Client: The target is the ribosomal processing cysteine protease Prp from Eubacteriaceae.

Target sequence: MIQINVWEDEEQKIKKFLVKGHAGYGEEGWDIVCSAVSALTIATLNGLTEYVSIPLDIEIEDGYVYCAITTKMSKLQTIQSQAILQTMKLAFENIVDEYGEYVKMDKMKI

Starting antibody Fv: VH: QVQLVQSGAEVKKPGASVKVSCKASGYDFELYILHWVRQAPGQRLEWMGDITIDNGDTGYNQKFKGRVTITRDTSASTAYMELSSLRSEDTAVYYCARDEDNTLDSWGQGTLVTVSS VL: DIVMTQSPLSLPVTPGEPASISCRSRQSLDRRVGHTFVAWYLQKPGQSPQLLIYKVSYRFSGVPDRFSGSGSGTDFTLKISRVEAEDVGVYYCFQNTKSPITFGGGTKLEIK

Computed backbone of the complex, before any changes:
Amino acid sequence: MIQINVWEDEEQKIKKFLVKGHAGYGEEGWDIVCSAVSALTIATLNGLTEYVSIPLDIEIEDGYVYCAITTKMSKLQTIQSQAILQTMKLAFENIVDEYGEYVKMDKMKI
Amino acid sequence: QVQLVQSGAEVKKPGASVKVSCKASGYDFELYILHWVRQAPGQRLEWMGDITIDNGDTGYNQKFKGRVTITRDTSASTAYMELSSLRSEDTAVYYCARDEDNTLDSWGQGTLVTVSS
Amino acid sequence: DIVMTQSPLSLPVTPGEPASISCRSRQSLDRRVGHTFVAWYLQKPGQSPQLLIYKVSYRFSGVPDRFSGSGSGTDFTLKISRVEAEDVGVYYCFQNTKSPITFGGGTKLEIK
């Protein structure tokens, strides 16, 4: 089972997320879901680090990705980062809707 | 064209305060962070602090121990830096600079503050 | 605070010849993911600093291609392939990878 946690502030802005768990070998649905979650996670990290160019607090291990925005951002960087993060969240919601036996997502308050 | 135009030179006595203004034009002022940096004669550049123009959130260099106050007036497209309890070693040129991509891409012309008895 | 040390302190150059300026941080400025925020500024006599290079190696808009930056870890370099008279001034390296922002001590480039 893949677990996705998304933390939002009072304005529903995403400040951090966690993606943990593995797709098991030999399960066809797991391979597809794991690939989709990994691609979205990597694309989000690249957008935040390469395009918005914000410093992130990142922990990456096998089957574990943690990302947090802990630095001050300009209004422009806030708009850009939220567009990327909200896109990621919407895509994860779609994956959970279709593959809920493999992926779970929880929305949390800061 | 991005421009940062600062207030004129000032002469102050020790113990006084100075407030330097920085008027921005040529870009959307509230989208950015603005920094203050000083340069004493013959010395390197020294970061003093910054302000997120949108919400007024500030960060300060600990070396100044609360002597620096950075503010802004979004309706006037102007930021301010006030340095209190002036000492002779505060004699420097004071710059405002815009943060773009975690780098200071546009600088004001500088404001000389001279502290002498 | 991250101390940035520049060398040389003074750099006399004949016009048309190359120049190289070194900046060393006391700690690695490498990041696991994302850019290292190291920049180079030129302060011409009587002027405010102007940005030349950001994110180690990216040339700022309008900066001639004779300027280039490189480096990683603790060692960063600014190169000028052919020095021109207008390049005279003091060069500063800068880091914003770790708070607070810190600058190098400067390298004065002069025409000899």
């Amino acid at each position: 089972m893949i677990q996705i946690n998304v933390w939002e502030d009072e304005e529903q802005k995403i400040k951090k997320f966690l993606v943990k768990g593995h797709a098991g070998y030999g399960e066809e649905g797991w391979d597809i879901v794991c690939s989709a979650v990994s691609a979205l996670t990597i694309a989000t990290l690249n957008g935040l680090t390469e395009y918005v160019s914000i410093p992130l607090d990142i922990e990456i291990e096998d089957g574990y990705v943690y990302c947090a925005i802990t630095t001050k951002m300009s209004k422009l960087q806030t708009i850009q980062s939220q567009a990327i993060l909200q896109t990621m969240k919407l895509a994860f919601e779609n994956i959970v809707d279709e593959y809920g036996e493999y992926v779970k997502m929880d929305k949390m308050k800061i | 064209q991005v421009q940062l135009v600062q207030s004129g030179a000032e002469v102050k006595k020790p113990g006084a305060s100075v407030k330097v203004s920085c008027k921005a034009s040529g870009y959307d002022f509230e989208l950015y962070i603005l920094h203050w940096v000083r340069q004493a004669p013959g010395q390197r550049l020294e970061w003093m602090g910054d302000i997120t123009i949108d919400n007024g959130d500030t960060g300060y260099n600990q070396k100044f121990k609360g002597r620096v106050t950075i503010t802004r007036d979004t309706s006037a497209s102007t930021a301010y830096m006030e340095l209190s309890s002036l000492r002779s070693e505060d004699t420097a040129v004071y710059y405002c600079a815009r943060d773009e991509d975690n780098t200071l891409d546009s600088w004001g012309q500088g404001t000389l503050v001279t502290v002498s008895s | 605070d991250i101390v940035m040390t520049q060398s040389p302190l003074s750099l006399p150059v004949t016009p048309g010849e190359p120049a190289s300026i070194s900046c060393r941080s006391r700690q690695s400025l490498d990041r696991r993911v994302g850019h290292t925020f190291v920049a180079w500024y030129l302060q011409k006599p009587g002027q405010s600093p102007q940005l030349l290079i950001y994110k180690v190696s990216y040339r700022f808009s309008g900066v001639p291609d004779r300027f280039s930056g490189s480096g990683s870890g603790t060692d960063f370099t600014l190169k000028i392939s052919r020095v021109e008279a207008e390049d005279v001034g003091v060069y500063y390296c800068f880091q914003n990878t770790k708070s607070p922002i810190t600058f190098g001590g400067g390298t004065k480039l002069e025409i000899k």

Consultant: Every structure and outcome here is a computed prediction of the interface, and none is a laboratory measurement.

Client: The first trial is H:N102Q + L:R31Y, numbering sequentially along the heavy (H:) and light (L:) chains and leaving target residues unprefixed. H:N102 hydrogen-bonds to the S53 backbone, and L:R31 rests against P55. What happens?

Consultant: The modelled interface improves, and this becomes the best design so far. Both new side chains lie against P55, while H:D101 still touches S53 but loses its hydrogen bond. An aromatic ring often suits proline, though either edit could explain the gain.

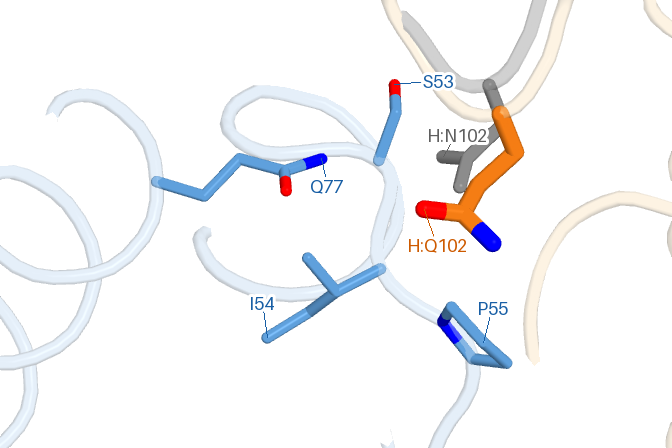
H:N102Q near S53, P55 and Q77, with the old side chain gray, the new one orange and target residues blue. Each close-up shows one of several predicted models, with close polar atoms joined by dashes; the text counts only contacts that most of the models share.

Client: Building on that, what about H:D101E + L:R32K? H:D101, in CDR-H3, contacts S53, and L:R32 only grazes I58 and E59.

Consultant: The predicted effect is positive, so both edits carry forward. Each keeps its charge and its partners, which leaves the gain unexplained.

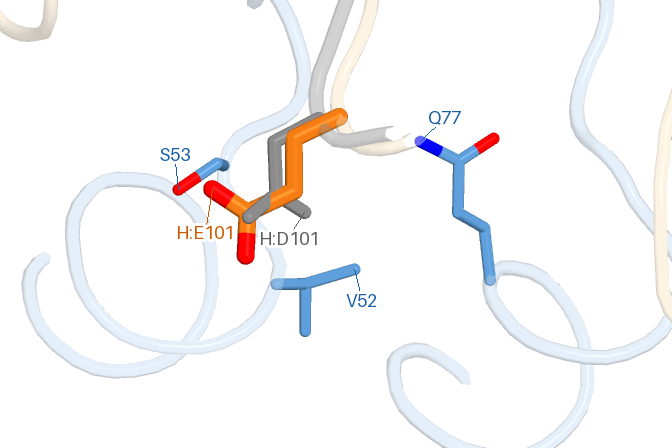
H:D101E beside V52, S53 and Q77.

Client: Next is L:Y31I + L:F37R, in CDR-L1. L:Y31 touches P55, and L:F37 covers S53, I54 and P55.

Consultant: This is a poorer predicted binder, and it is dropped. L:I31 loses steady contact. L:R37 forms a salt bridge with E50 and hydrogen bonds to S53 and the T49 backbone, but L:K55 loses its bond to S53. The new polar contacts apparently cannot replace the rings around P55.

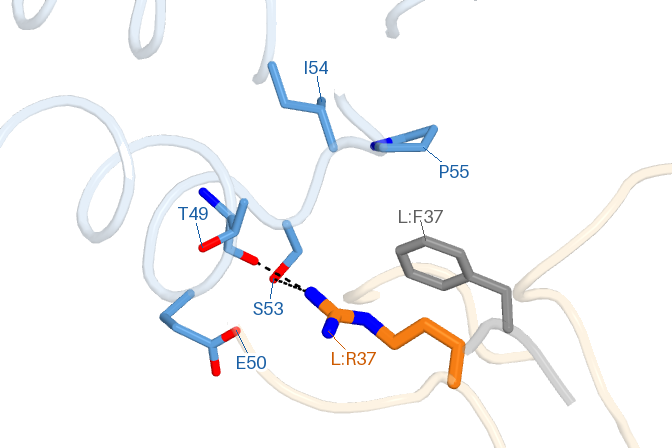
L:F37R with T49, E50, S53 and P55.

Client: And H:Q102W + L:F37S? Both current residues touch P55, with L:F37 also reaching S53 and I54.

Consultant: The design is predicted to bind much more weakly, so neither edit stays. H:W102 contacts P55 and T71 and bonds to the S53 backbone, but L:S37 makes no lasting contact. A ring supplied by the heavy chain does not seem to compensate for losing the phenylalanine.

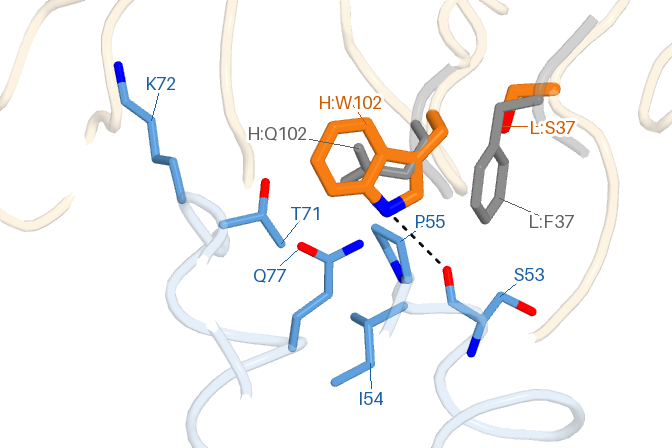
H:Q102W + L:F37S around S53, P55 and T71.

Client: How does H:L31V + L:Y31I + L:F37I fare? H:L31, in CDR-H1, nestles against K75 and L76, and its backbone hydrogen-bonds to S74 and L76. The two light-chain rings meet P55.

Consultant: The modelled interface deteriorates sharply, and the edits are discarded. The antibody has no reliable placement, so there are no new contacts to read. Disturbing two separate patches together may be too much.

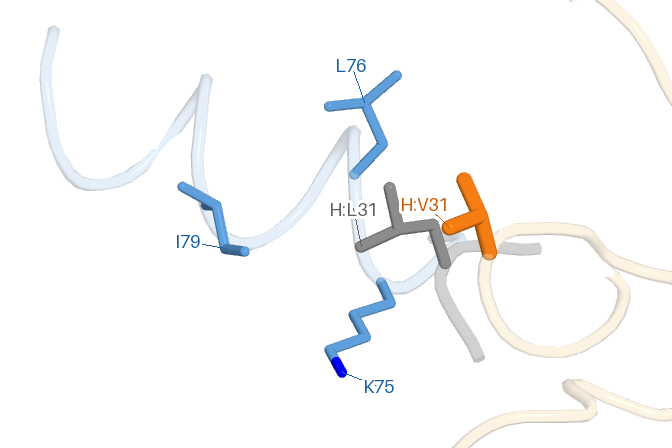
H:L31V near K75, L76 and I79.

Client: Take H:L31V + H:D54W + H:Q102V. H:L31 holds the S74 to L76 stretch, H:D54 in CDR-H2 forms a salt bridge with K75, and H:Q102 touches P55.

Consultant: The predicted effect is strongly negative, and the best design so far stands. Again the binding position is uncertain. Tryptophan cannot pair with a lysine's charge as aspartate does, but no edit can be singled out.

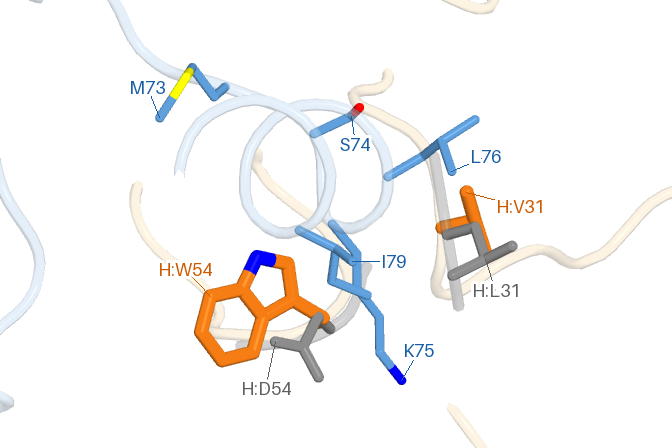
H:L31V + H:D54W alongside S74, K75 and L76.

Client: What of H:E30P + H:D54Y + L:K32R? H:E30 brushes K75, H:D54 pairs with it, and L:K32 skims I58 and E59.

Consultant: Together they are expected to reduce affinity and are left behind. L:R32 contacts I60 and bonds to its backbone, while H:P30 stays peripheral. H:Y54 lies against K75 without a salt bridge. Removing both acids near that lysine plausibly outweighs the arginine's contacts.

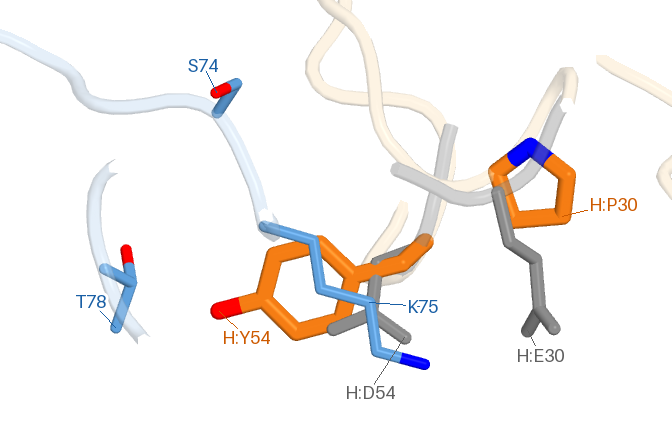
H:D54Y + H:E30P near S74, K75 and T78.

Client: Now H:D57E + L:Y31K + L:F37N. H:D57 makes glancing contact with K72, and the two rings sit against P55.

Consultant: That gives a far poorer predicted binder, which is set aside. H:E57 remains marginal, and neither L:K31 nor L:N37 holds the target. The K75 salt bridge shifts from H:D54 to H:E30. Losing the aromatic cover on P55 is the likeliest cost.

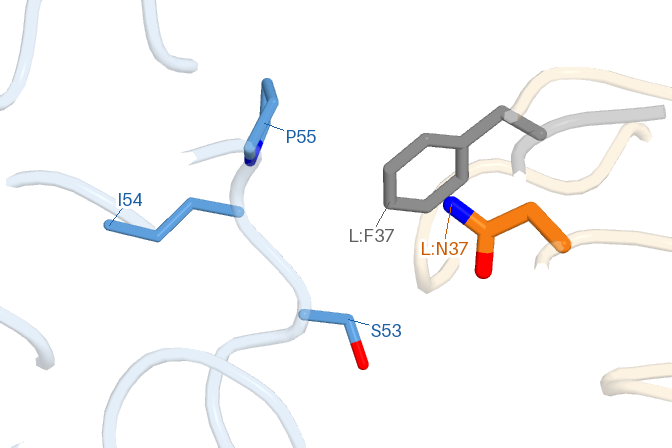
L:F37N beside S53, I54 and P55.

Client: Suppose we take H:L31T + L:Y31H, where the leucine grips S74 to L76 and the tyrosine meets P55?

Consultant: Predicted binding is much weaker, so these go no further. H:T31 touches K75 but loses the backbone bonds, and L:H31 hardly reaches P55. H:Y32 leaves L76, and the salt bridges from H:D50 to K72 and from H:D54 to K75 disappear. The leucine may help seat the neighbouring loops.

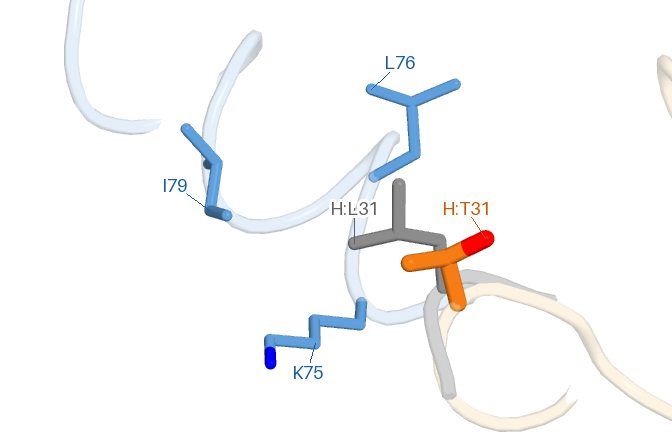
H:L31T with K75, L76 and I79.

Client: How about H:L31V + H:T52G + H:T58S? Besides the leucine's hold on S74 to L76, both threonines lightly brush K72, and H:T52 also brushes M73.

Consultant: The modelled interface deteriorates greatly, and nothing is kept. H:V31 touches L76, but its backbone now bonds to K75, while H:G52 and H:S58 remain marginal. H:D57 gains a salt bridge to K72, yet H:D54 loses its own to K75 and H:Y32 leaves L76. The shorter valine may shift the loop, though the glycine could also contribute.

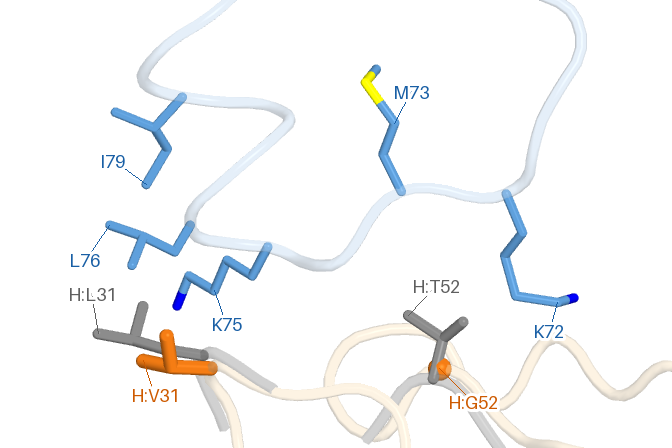
H:L31V + H:T52G around K72, M73, K75 and L76.

Client: Then H:E30N + H:D50Y. H:E30 is at the fringe of K75, and H:D50 forms a salt bridge with K72.

Consultant: The pair is expected to reduce affinity and is not adopted. H:N30 stays at the fringe, and H:Y50 leans on K72 with no charge to offer. The lost salt bridge is the probable reason.

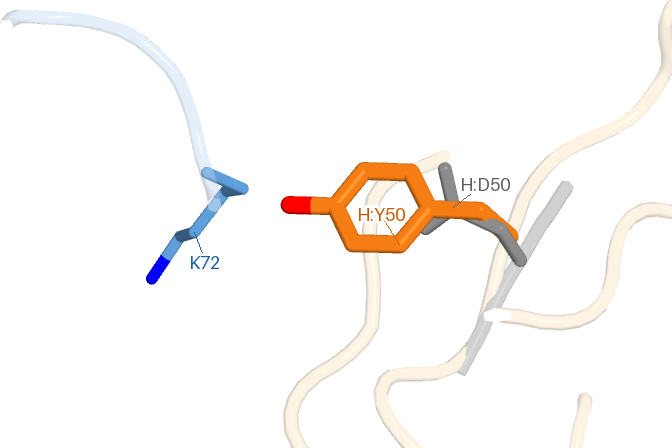
H:D50Y next to K72.

Client: What does H:Q102G + L:F37L do? Both existing side chains contact P55, and the phenylalanine extends over S53 and I54.

Consultant: Its predicted effect is heavily negative, leaving the best design so far unchanged. Neither replacement keeps a stable contact. Glycine has no side chain to offer, and leucine's failure to reach the patch suggests that shape matters as well as hydrophobicity.

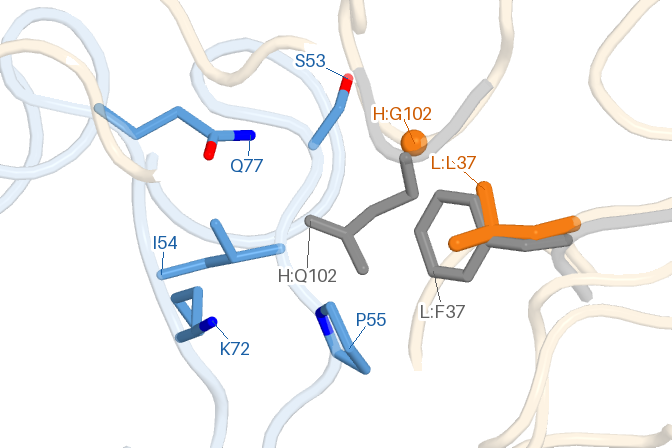
L:F37L + H:Q102G around S53, I54 and P55.

Client: Consider H:E100A + L:H35P + L:V56A. L:H35 lies against E50 and hydrogen-bonds to it, while the other two have no consistent target contact.

Consultant: This design is predicted to bind more tightly and becomes the best design so far. L:P35 gives up the hydrogen bond but fits against T49 and E50, and L:K55 gains a bond to the E50 backbone. Proline may settle CDR-L1 against this helix. The alanines stay out of contact, although they could help indirectly.

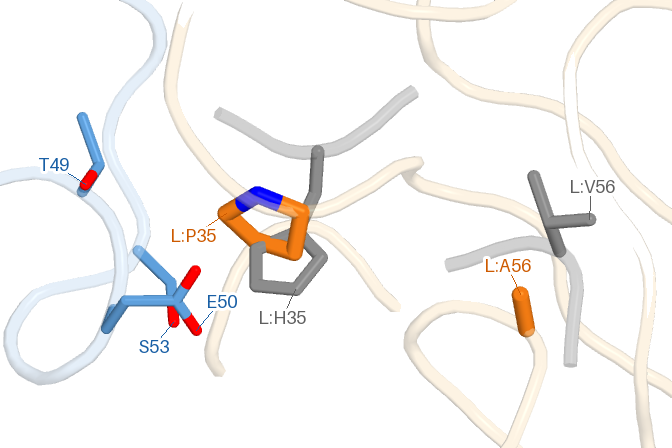
L:H35P + L:V56A near T49, E50 and S53.

Client: From there, what about H:L31S + L:P35M? The leucine contacts K75 and L76 and makes its backbone bonds, and the proline touches T49 and E50.

Consultant: It is a much poorer predicted binder, so both edits are dropped. L:M35 keeps the proline's partners. H:S31 keeps the backbone bonds but no longer presses against K75 and L76. That suggests the leucine side chain itself matters, though lost proline rigidity may contribute.

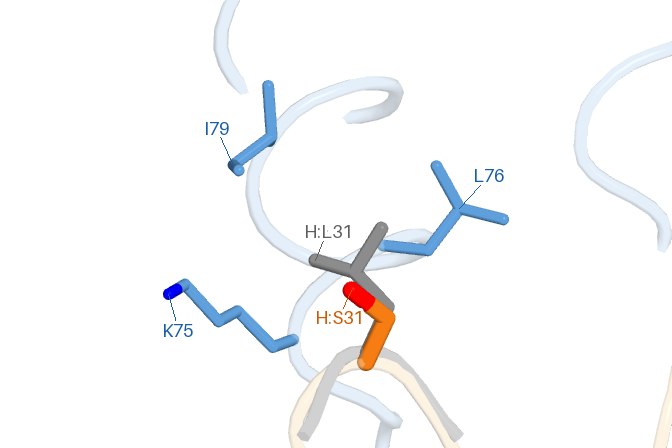
H:L31S beside K75, L76 and I79.

Client: And H:D54E + L:P35H? H:D54 has its salt bridge to K75, and L:P35 sits against T49 and E50.

Consultant: The modelled interface deteriorates, and neither is retained. L:H35 recovers its bond to E50 but leaves T49. H:E54 touches K75 without forming the salt bridge, so the acid's length may matter as well as its charge.

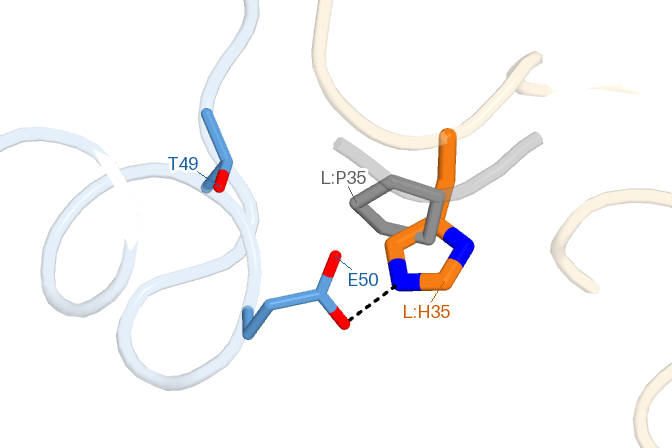
L:P35H with T49 and E50.

Client: What comes of H:Q102K + L:K55R? H:Q102 touches P55, and L:K55, in CDR-L2, hydrogen-bonds to S53 and the E50 backbone.

Consultant: The result is predicted to bind more weakly and is not kept. H:K102 still touches P55, and L:R55 preserves the hydrogen bonds and adds a salt bridge to E50. These contacts do not explain the decline.

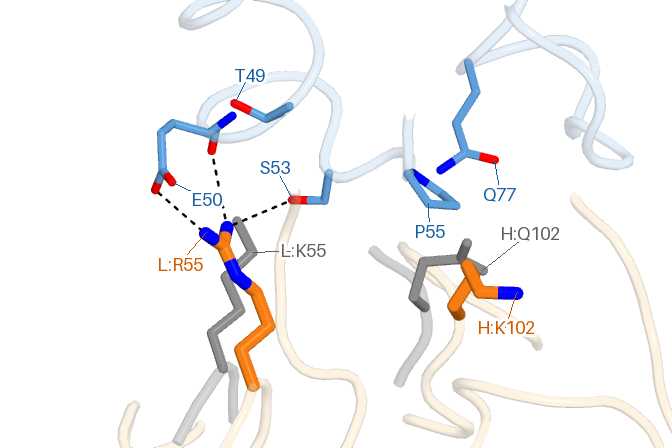
L:K55R + H:Q102K around E50, S53 and P55.

Client: Which design is best overall?

Consultant: The one carrying H:E100A + H:D101E + H:N102Q + L:R31Y + L:R32K + L:H35P + L:V56A. It is a far better predicted binder than the start, with moderate confidence in its modelled interface.

Final sequence: VH: QVQLVQSGAEVKKPGASVKVSCKASGYDFELYILHWVRQAPGQRLEWMGDITIDNGDTGYNQKFKGRVTITRDTSASTAYMELSSLRSEDTAVYYCARDAEQTLDSWGQGTLVTVSS VL: DIVMTQSPLSLPVTPGEPASISCRSRQSLDYKVGPTFVAWYLQKPGQSPQLLIYKASYRFSGVPDRFSGSGSGTDFTLKISRVEAEDVGVYYCFQNTKSPITFGGGTKLEIK

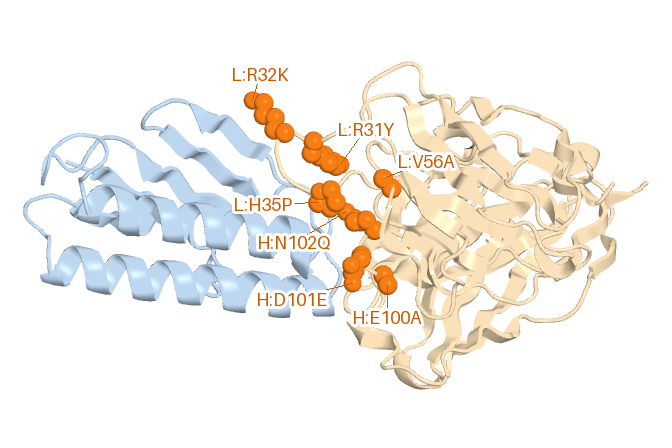
The whole final complex, with the target pale blue, the binder pale orange and side chains that differ from the start as orange spheres.

Client: So what does this target want from a binder?

Consultant: The predictions favor holding two patches, though edits always came in groups, so each preference is an inference. Along target K72 to L76, they favor leucine at H:31 for both side-chain contact and backbone bonding, flanked by H:Y32 and H:I33. They also favor aspartates at H:50 and H:54, paired with K72 and K75.

Along target T49 to P55, they favor the aromatic L:Y31 and L:F37 and the neutral H:Q102 around P55. H:E101 and L:K55 supply hydrogen bonds to S53, and the compact L:P35 meets T49 and E50.

The predictions argue against shrinking H:L31, replacing either light-chain ring with an aliphatic or polar side chain, and removing or lengthening the acid at H:54 or removing the one at H:50. Extra polar contacts are no guarantee either, since both designs that add a salt bridge to E50 are poorer predicted binders.